Researcher: An isoleucine in a loop, flanked by helices, is the landmark of this site on the Mor transcription activator domain-containing protein from the Pseudomonas syringae group.

The target sequence is: MADIDFYTLFSGLPDRDDDRFSQIERFYLVHRHALLCTLPWLAAELAENDGILTMSCFIRRYGGSRLYINKSHQDFLKKIEIIISEKTHKQFITHVGASGSLDIPSAWGIFNAFRKVAIQQAITEDMPAQKIANCFGVTERHLRNLAHRELLKHTVS

The starting nanobody, numbered sequentially rather than by an antibody scheme, is: QVQLQESGGGLVQAGGSLRLTCALSERTSRLYLLGWFRQPPGKEREFVASLNSRVDSTHYTDSVKGRFTISRDNAENTLYLQMNSLKTEDTAVYYCAAERGGMLYRPKDIDYWGQGTQVTVSS

Structure prediction before any mutation:
């Protein structure tokens, strides 16, 4: 089953070798605050402490699973084969329950956080509703409702 | 093609210090992980230290923690390894390494390698 390309359409995040990854990284840098407020806490801490690529690699490999967090930073890095900072590891340890494990956000959850912020930005930039709907897979009715709410809140000259 | 060139190796007495230098042909900001590996005599190449170019965080293998310091100079596209309190077991060929992504400990995941510089620690 190594050659099932259809299922990879649903992975949620591009890998580091995808040409689009640099665009995701730039979008994060430009919209850092909005993304930090929208991302799950684990993804936000990883992105801030260890960079967006590290967060993406971790989520692509472990997203959607329940992962035991070794108390030793070194042992944890050997298990996950991804270098994360001691700061992030300590934050993981702080959030484990009695089992010592964390539920890792899915890649799809991270994708949806980016998509939400990207839609908000497109509305703010007055991109035509039909174009937004086509780009992001949402209805024009939904966008008109969002645009009215955002326009009332954020119309400043 | 990224080229890496190590220098600064040599013979040193136990307890001494050396500073390894790695000149890179590319801007360090285009590379995600910068690091040092070493190959002790008769052993496999092993991880020593890394620097994440995006957030400037560092990581060290346990046997060198507290004695070695990885750093960089972005203006000169140079990576350093300051090696203090050297021990005979630090004797190895030291390699500069870089990758554009990944985040892995294993040599097979490294995109670019230097040619190596010999460090020999005598008792």
């Amino acid at each position: 089953m190594a050659d099932i390309d259809f299922y990879t359409l649903f992975s949620g995040l591009p890998d580091r070798d995808d040409d689009r990854f640099s665009q995701i990284e730039r979008f994060y840098l430009v919209h850092r605050h909005a993304l930090l407020c929208t991302l799950p806490w684990l993804a936000a801490e990883l992105a801030e402490n260890d960079g967006i690529l590290t967060m993406s690699c971790f989520i692509r490999r472990y997203g959607g699973s329940r992962l035991y967090i070794n108390k030793s930073h070194q042992d944890f890095l050997k298990k996950i084969e991804i270098i994360i900072s001691e700061k992030t590891h300590k934050q993981f340890i702080t959030h484990v329950g009695a089992s010592g494990s964390l539920d890792i956000p899915s890649a799809w959850g991270i994708f949806n956080a980016f998509r939400k912020v990207a839609i908000q930005q497109a509305i703010t930039e007055d991109m035509p509703a039909q174009k937004i709907a086509n780009c992001f897979g949402v209805t024009e009715r939904h966008l008109r409702n969002l645009a009215h709410r955002e326009l009332l809140k954020h119309t400043v000259s | 093609q990224v080229q890496l060139q190590e220098s600064g190796g040599g013979l040193v007495q136990a307890g001494g210090s050396l500073r390894l230098t790695c000149a890179l042909s590319e801007r360090t900001s285009r590379l995600y992980l910068l690091g040092w590996f070493r190959q002790p005599p008769g052993k496999e190449r092993e991880f020593v230290a890394s620097l994440n170019s995006r957030v400037d965080s560092t990581h060290y293998t346990d046997s060198v923690k507290g004695r070695f310091t990885i750093s960089r100079d972005n203006a000169e596209n140079t990576l350093y390894l300051q090696m203090n309190s050297l021990k005979t077991e630090d004797t190895a060929v030291y390699y500069c390494a870089a990758e554009r992504g990944g985040m892995l400990y294993r040599p097979k995941d490294i995109d670019y390698w230097g040619q190596g510089t010999q460090v020999t620690v005598s008792s």

How do they meet?

Modeller: That residue, target Ile83, lies against binder Phe47 and His59 and shares a backbone hydrogen bond with CDR3. CDR1 and CDR2 meet the target around Asp50. All structures and binding effects here come from computation, and none is an experimental observation.

Researcher: Binder Glu99, in CDR3, only grazes target Arg16. What does E99L do?

Modeller: It gives a better predicted binder, which becomes the incumbent. Leu99 is just as peripheral, but binder Met103 now rests on target Ile83, and binder Leu104 on target Ile82. The benefit may come from how CDR3 settles.

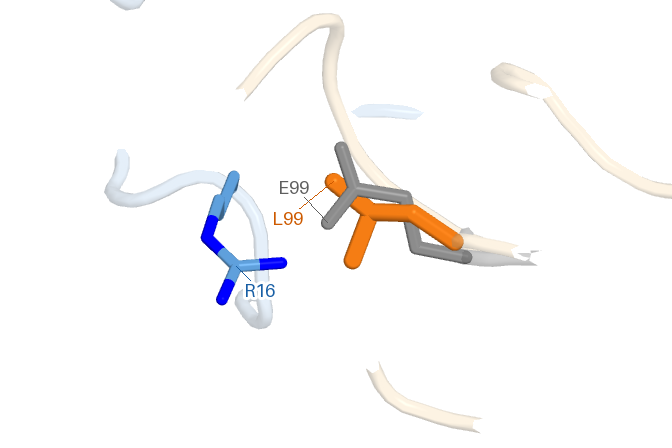
E99L beside target Arg16, with the old side chain gray, the new one orange and the target blue. Only one of the repeated predictions is pictured each time, with dashes for its possible hydrogen bonds; the text goes by what most predictions agree on, which may be fewer bonds.

Researcher: In CDR2, His59 sits against target Leu77 and Ile83. How does H59F fare?

Modeller: It underperforms badly in silico, and no reliable binding arrangement emerges. Although those neighbours are hydrophobic, the position may need histidine's smaller ring or its polarity.

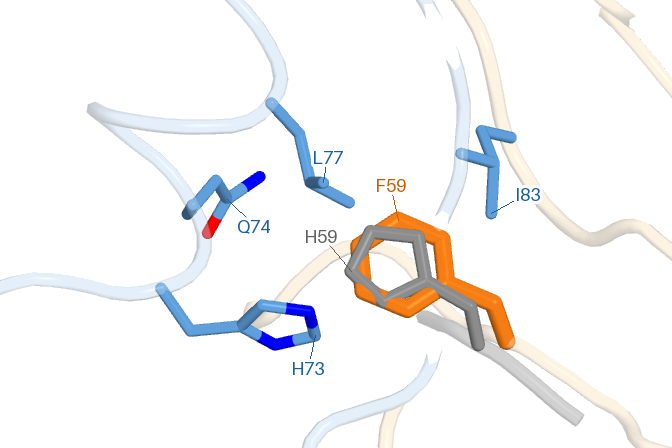
H59F with target His73, Gln74, Leu77 and Ile83.

Researcher: What about L104F, at the CDR3 leucine touching target Ile82?

Modeller: This design is a poorer predicted binder. Phe104 reaches target Arg61 and Glu81 as well as Ile82, but binder Met103 loses its packing against target Ile83. The bigger ring perhaps displaces its neighbour.

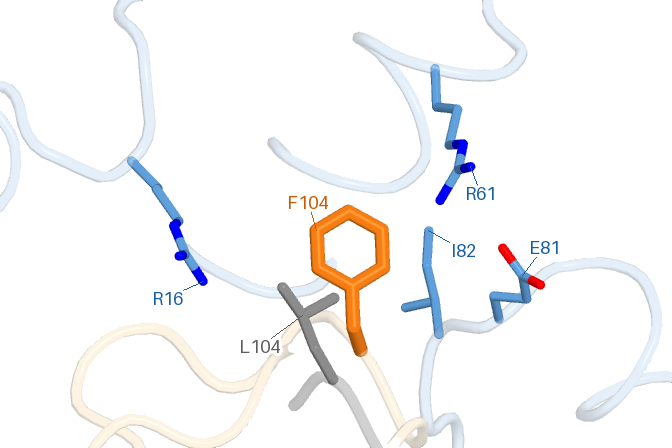
L104F with target Arg16, Arg61, Glu81 and Ile82.

Researcher: And L104N, at that same contact with target Ile82?

Modeller: It is predicted to destabilize the complex severely, leaving the binder's placement uncertain. Asparagine is close to leucine in size, so its polar amide probably suits the hydrophobic contact poorly. Leu104 stays.

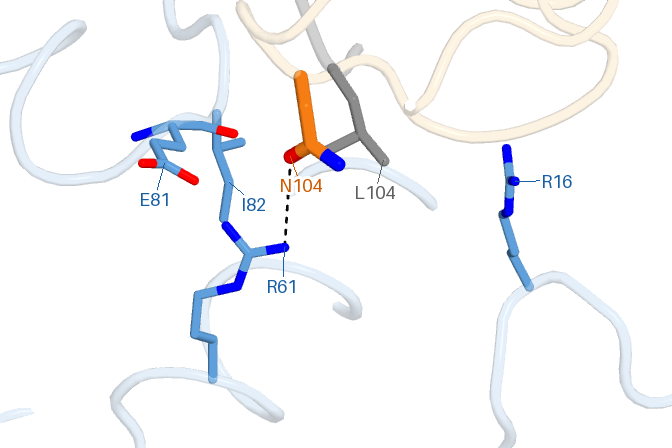
L104N with target Arg16, Arg61, Glu81 and Ile82.

Researcher: Consider H59S+Y105F+R106K. Binder His59 touches target Leu77 and Ile83. In CDR3, Tyr105 hydrogen-bonds to the backbone of target Leu77 and Lys78 and lies against Leu77, Glu81 and Ile83, while binder Arg106 forms a salt bridge with target Glu81.

Modeller: Together they make a far poorer predicted binder, with no trustworthy contacts to inspect. Serine is smaller, phenylalanine lacks the hydroxyl and lysine presents its charge differently, but the effects cannot be separated.

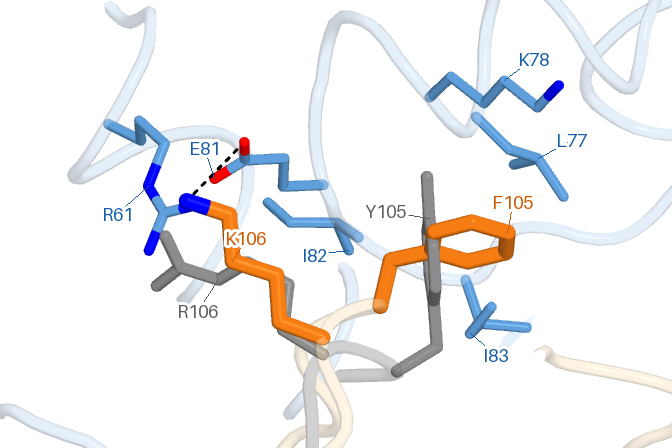
Y105F+R106K with target Leu77, Lys78, Glu81 and Ile83.

Researcher: What if Y105W alone replaces that tyrosine beside target Leu77 and Lys78?

Modeller: The design underperforms the incumbent in silico. Trp105 contacts target Leu77, Lys78, Glu81 and Ile83 without the tyrosine's hydrogen bonds, and binder Asp111 gains a salt bridge to target Arg16. The double ring may be too bulky to sit comfortably.

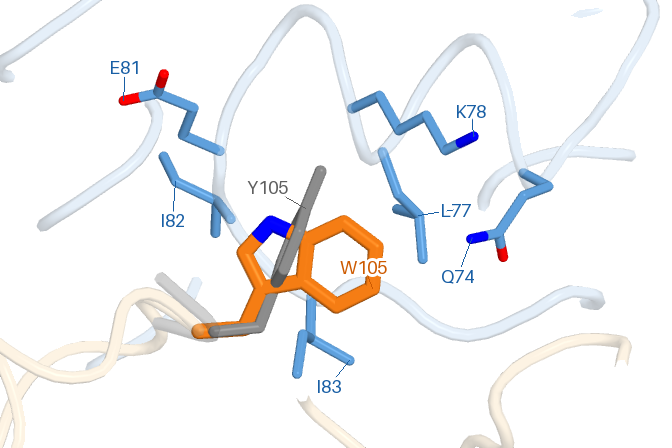
Y105W with target Leu77, Lys78, Glu81 and Ile83.

Researcher: L33I+L99I+Y105F changes the same tyrosine and two binder leucines: Leu33 in CDR1, which brushes target Ile83, and Leu99, which brushes target Arg16. What happens?

Modeller: The combination is predicted to destabilize the complex greatly, and the binder finds no convincing position. Isoleucine branches nearer the backbone and might disturb the loops, though no replacement can be blamed individually.

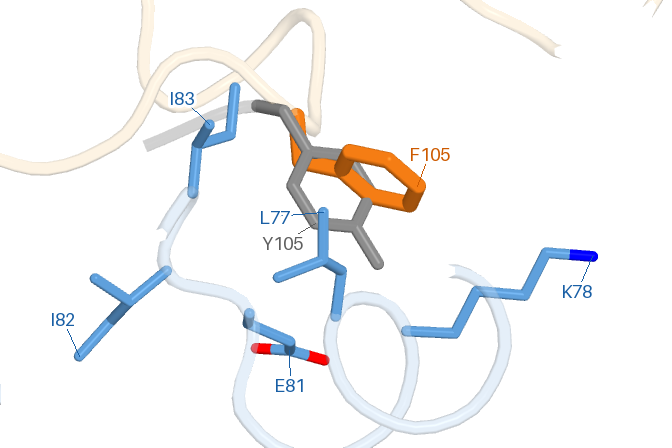
Y105F with target Leu77, Lys78, Glu81 and Ile83.

Researcher: How about G101V+Y105N+R106Y? Binder Gly101 hydrogen-bonds through its backbone to target Arg16, and binder Tyr105 and Arg106 both touch target Glu81.

Modeller: It is a much poorer predicted binder, with unresolved geometry. Losing glycine's flexibility, the ring's packing or the salt bridge could each contribute.

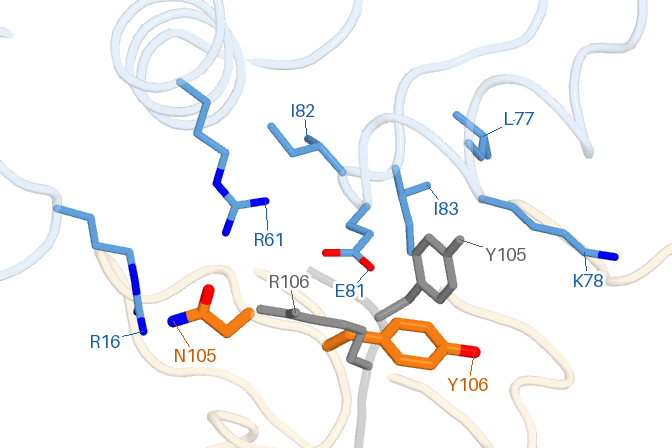
Y105N+R106Y laid onto the earlier design's pose, with target Arg16, Leu77, Glu81 and Ile83.

Researcher: In CDR1, Tyr32 leans on target Leu53 and hydrogen-bonds to the backbone of Asp50 and Thr54, and to the Thr54 side chain. What follows from Y32L?

Modeller: It underperforms by a wide margin in silico and yields no dependable pose. Leucine's side chain cannot form those hydrogen bonds, which suggests that the tyrosine anchors CDR1.

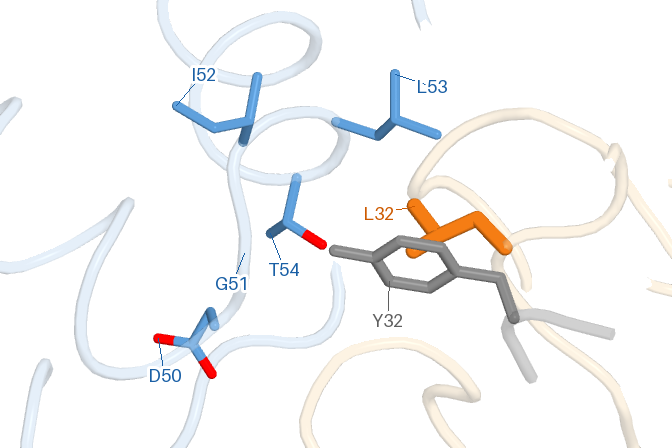
Y32L with target Asp50, Leu53 and Thr54.

Researcher: Y32H+N52H+V55N alters that tyrosine along with CDR2, where Asn52 bonds to the backbone of target Asp50 and Val55 rests against target Asn49 and Asp50. How does it compare?

Modeller: This too is a far poorer predicted binder, without a clear docking arrangement. Histidine might not match tyrosine's reach, but either CDR2 replacement could also be responsible.

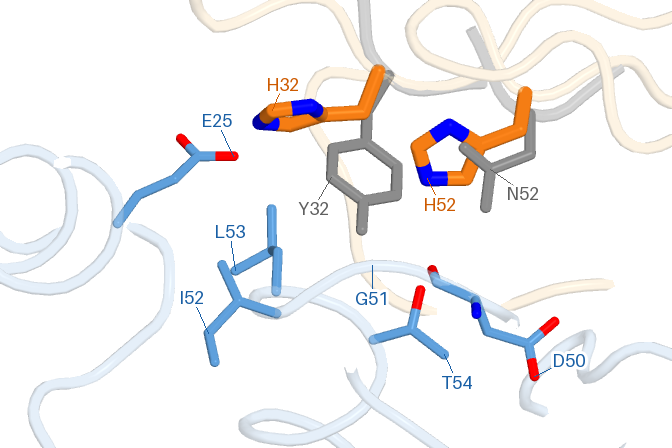
Y32H+N52H laid onto the earlier design's pose, with target Glu25, Asp50 and Thr54.

Researcher: What does Y105L do, given the binder tyrosine's bonds to target Leu77 and Lys78 and its packing against Leu77, Glu81 and Ile83?

Modeller: It is predicted to stabilize the complex and joins E99L in the incumbent. Leu105 keeps the packing and exchanges the tyrosine's bonds for a backbone-to-backbone hydrogen bond with target Glu81. Binder Tyr32 also gains packing against target Gly51 and bonds to the backbone of Gly51 and Ile52. A compact hydrophobic side chain may let CDR3 approach the target loop more closely.

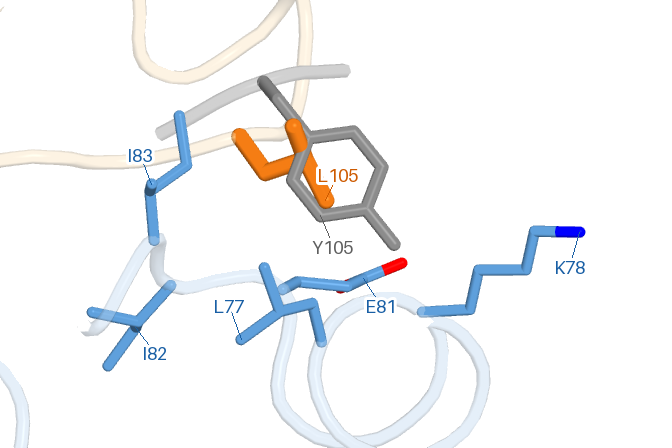
Y105L with target Leu77, Lys78, Glu81 and Ile83.

Researcher: Take R30S+M103A+I110Y. Arg30 in CDR1 and Ile110 in CDR3 have no lasting target contact. Binder Met103 lies against target Thr54 and Ile83, and its backbone hydrogen-bonds to both.

Modeller: This design outperforms in silico, so all three replacements enter the incumbent. Ala103 keeps the Thr54 packing and the backbone bond to Ile83, which binder Tyr110 just brushes. Binder Tyr32 gains contact with target Glu25 but loses its bond to Ile52, while binder Leu104 and Leu105 lose packing against target Cys57 and Leu77, respectively. These contacts do not explain the gain, and no single replacement can take the credit.

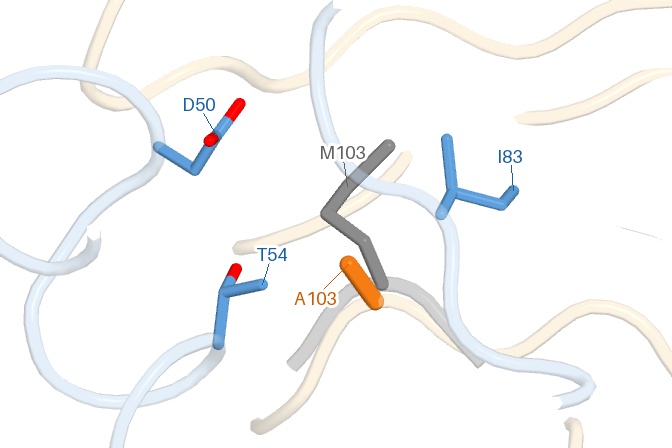
M103A with target Asp50, Thr54 and Ile83.

Researcher: And L99W+A103W+L104W? Binder Leu99 grazes target Arg16, binder Leu104 now rests on that arginine, and binder Ala103 meets target Thr54 and Ile83.

Modeller: The trio is predicted to destabilize the complex sharply, and no credible pose remains. Three tryptophans may simply overcrowd CDR3.

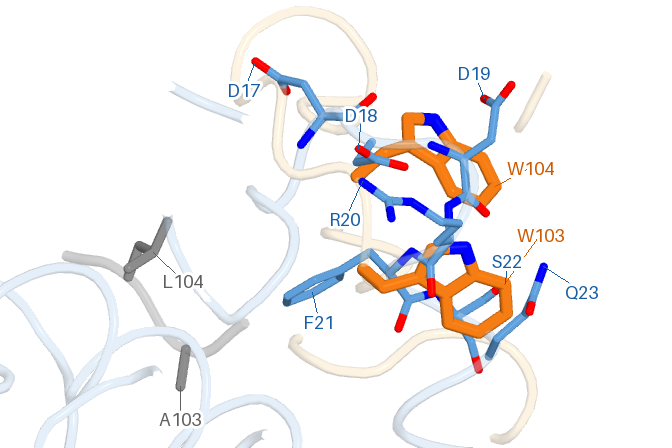
A103W+L104W laid onto the earlier design's pose, with target residues Asp17 through Gln23.

Researcher: L33N+A103S+R106Y changes that alanine, the binder leucine skimming target Ile83, and binder Arg106, which pairs with target Glu81 but sits near the like charge of target Arg61. What is the result?

Modeller: It underperforms heavily in silico, with no well-defined interface. Any relief from repulsion is apparently outweighed, perhaps by the lost salt bridge or by added polarity near target Ile83.

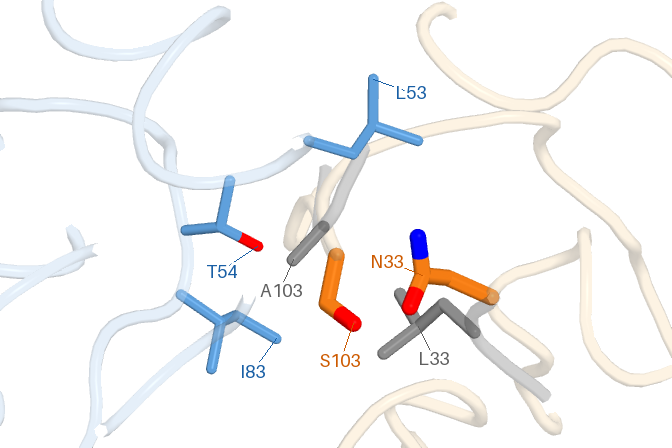
A103S+L33N with target Leu53, Thr54 and Ile83.

Researcher: What about A103W alone, where the binder alanine meets target Thr54 and Ile83?

Modeller: It makes a much poorer predicted binder that cannot be placed with confidence. Methionine and alanine both permit the backbone bond to target Ile83, so tryptophan's rigid bulk plausibly obstructs that close approach.

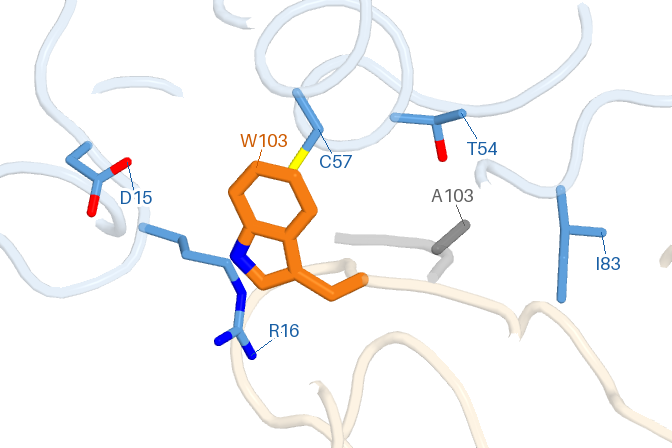
A103W laid onto the earlier design's pose, with target Arg16, Thr54, Cys57 and Ile83.

Researcher: Which design comes out best overall?

Modeller: The one carrying R30S+E99L+M103A+Y105L+I110Y. It is a far better predicted binder than the start, although confidence in its interface is moderate.

Its sequence is: QVQLQESGGGLVQAGGSLRLTCALSERTSSLYLLGWFRQPPGKEREFVASLNSRVDSTHYTDSVKGRFTISRDNAENTLYLQMNSLKTEDTAVYYCAALRGGALLRPKDYDYWGQGTQVTVSS

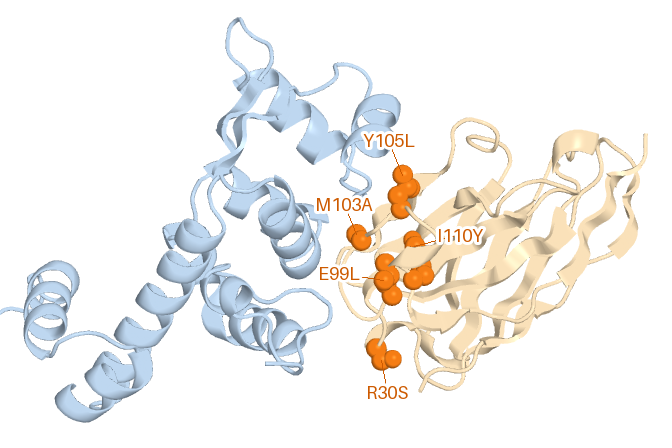
The whole final complex, with the target pale blue, the binder pale orange and side chains that differ from the start as orange spheres.

Researcher: What does this target want from a binder?

Modeller: The predictions favor a CDR3 that pairs its backbone with target Glu81 and Ile83, using leucine at binder positions 104 and 105 and a residue such as alanine at 103. Leucine is also preferred to glutamate at 99. Outside CDR3, they favor keeping binder Tyr32 bonded to the target stretch from Asp50 to Thr54, and binder His59 against target Leu77 and Ile83.

Binder Arg54, Lys65, Arg106 and Asp111 form modelled salt bridges with target Glu25, Glu86, Glu81 and Arg16, respectively, though no design isolates their value. The predictions argue against tryptophan at binder positions 103 or 105, phenylalanine or asparagine at 104, phenylalanine at 59 and leucine at 32.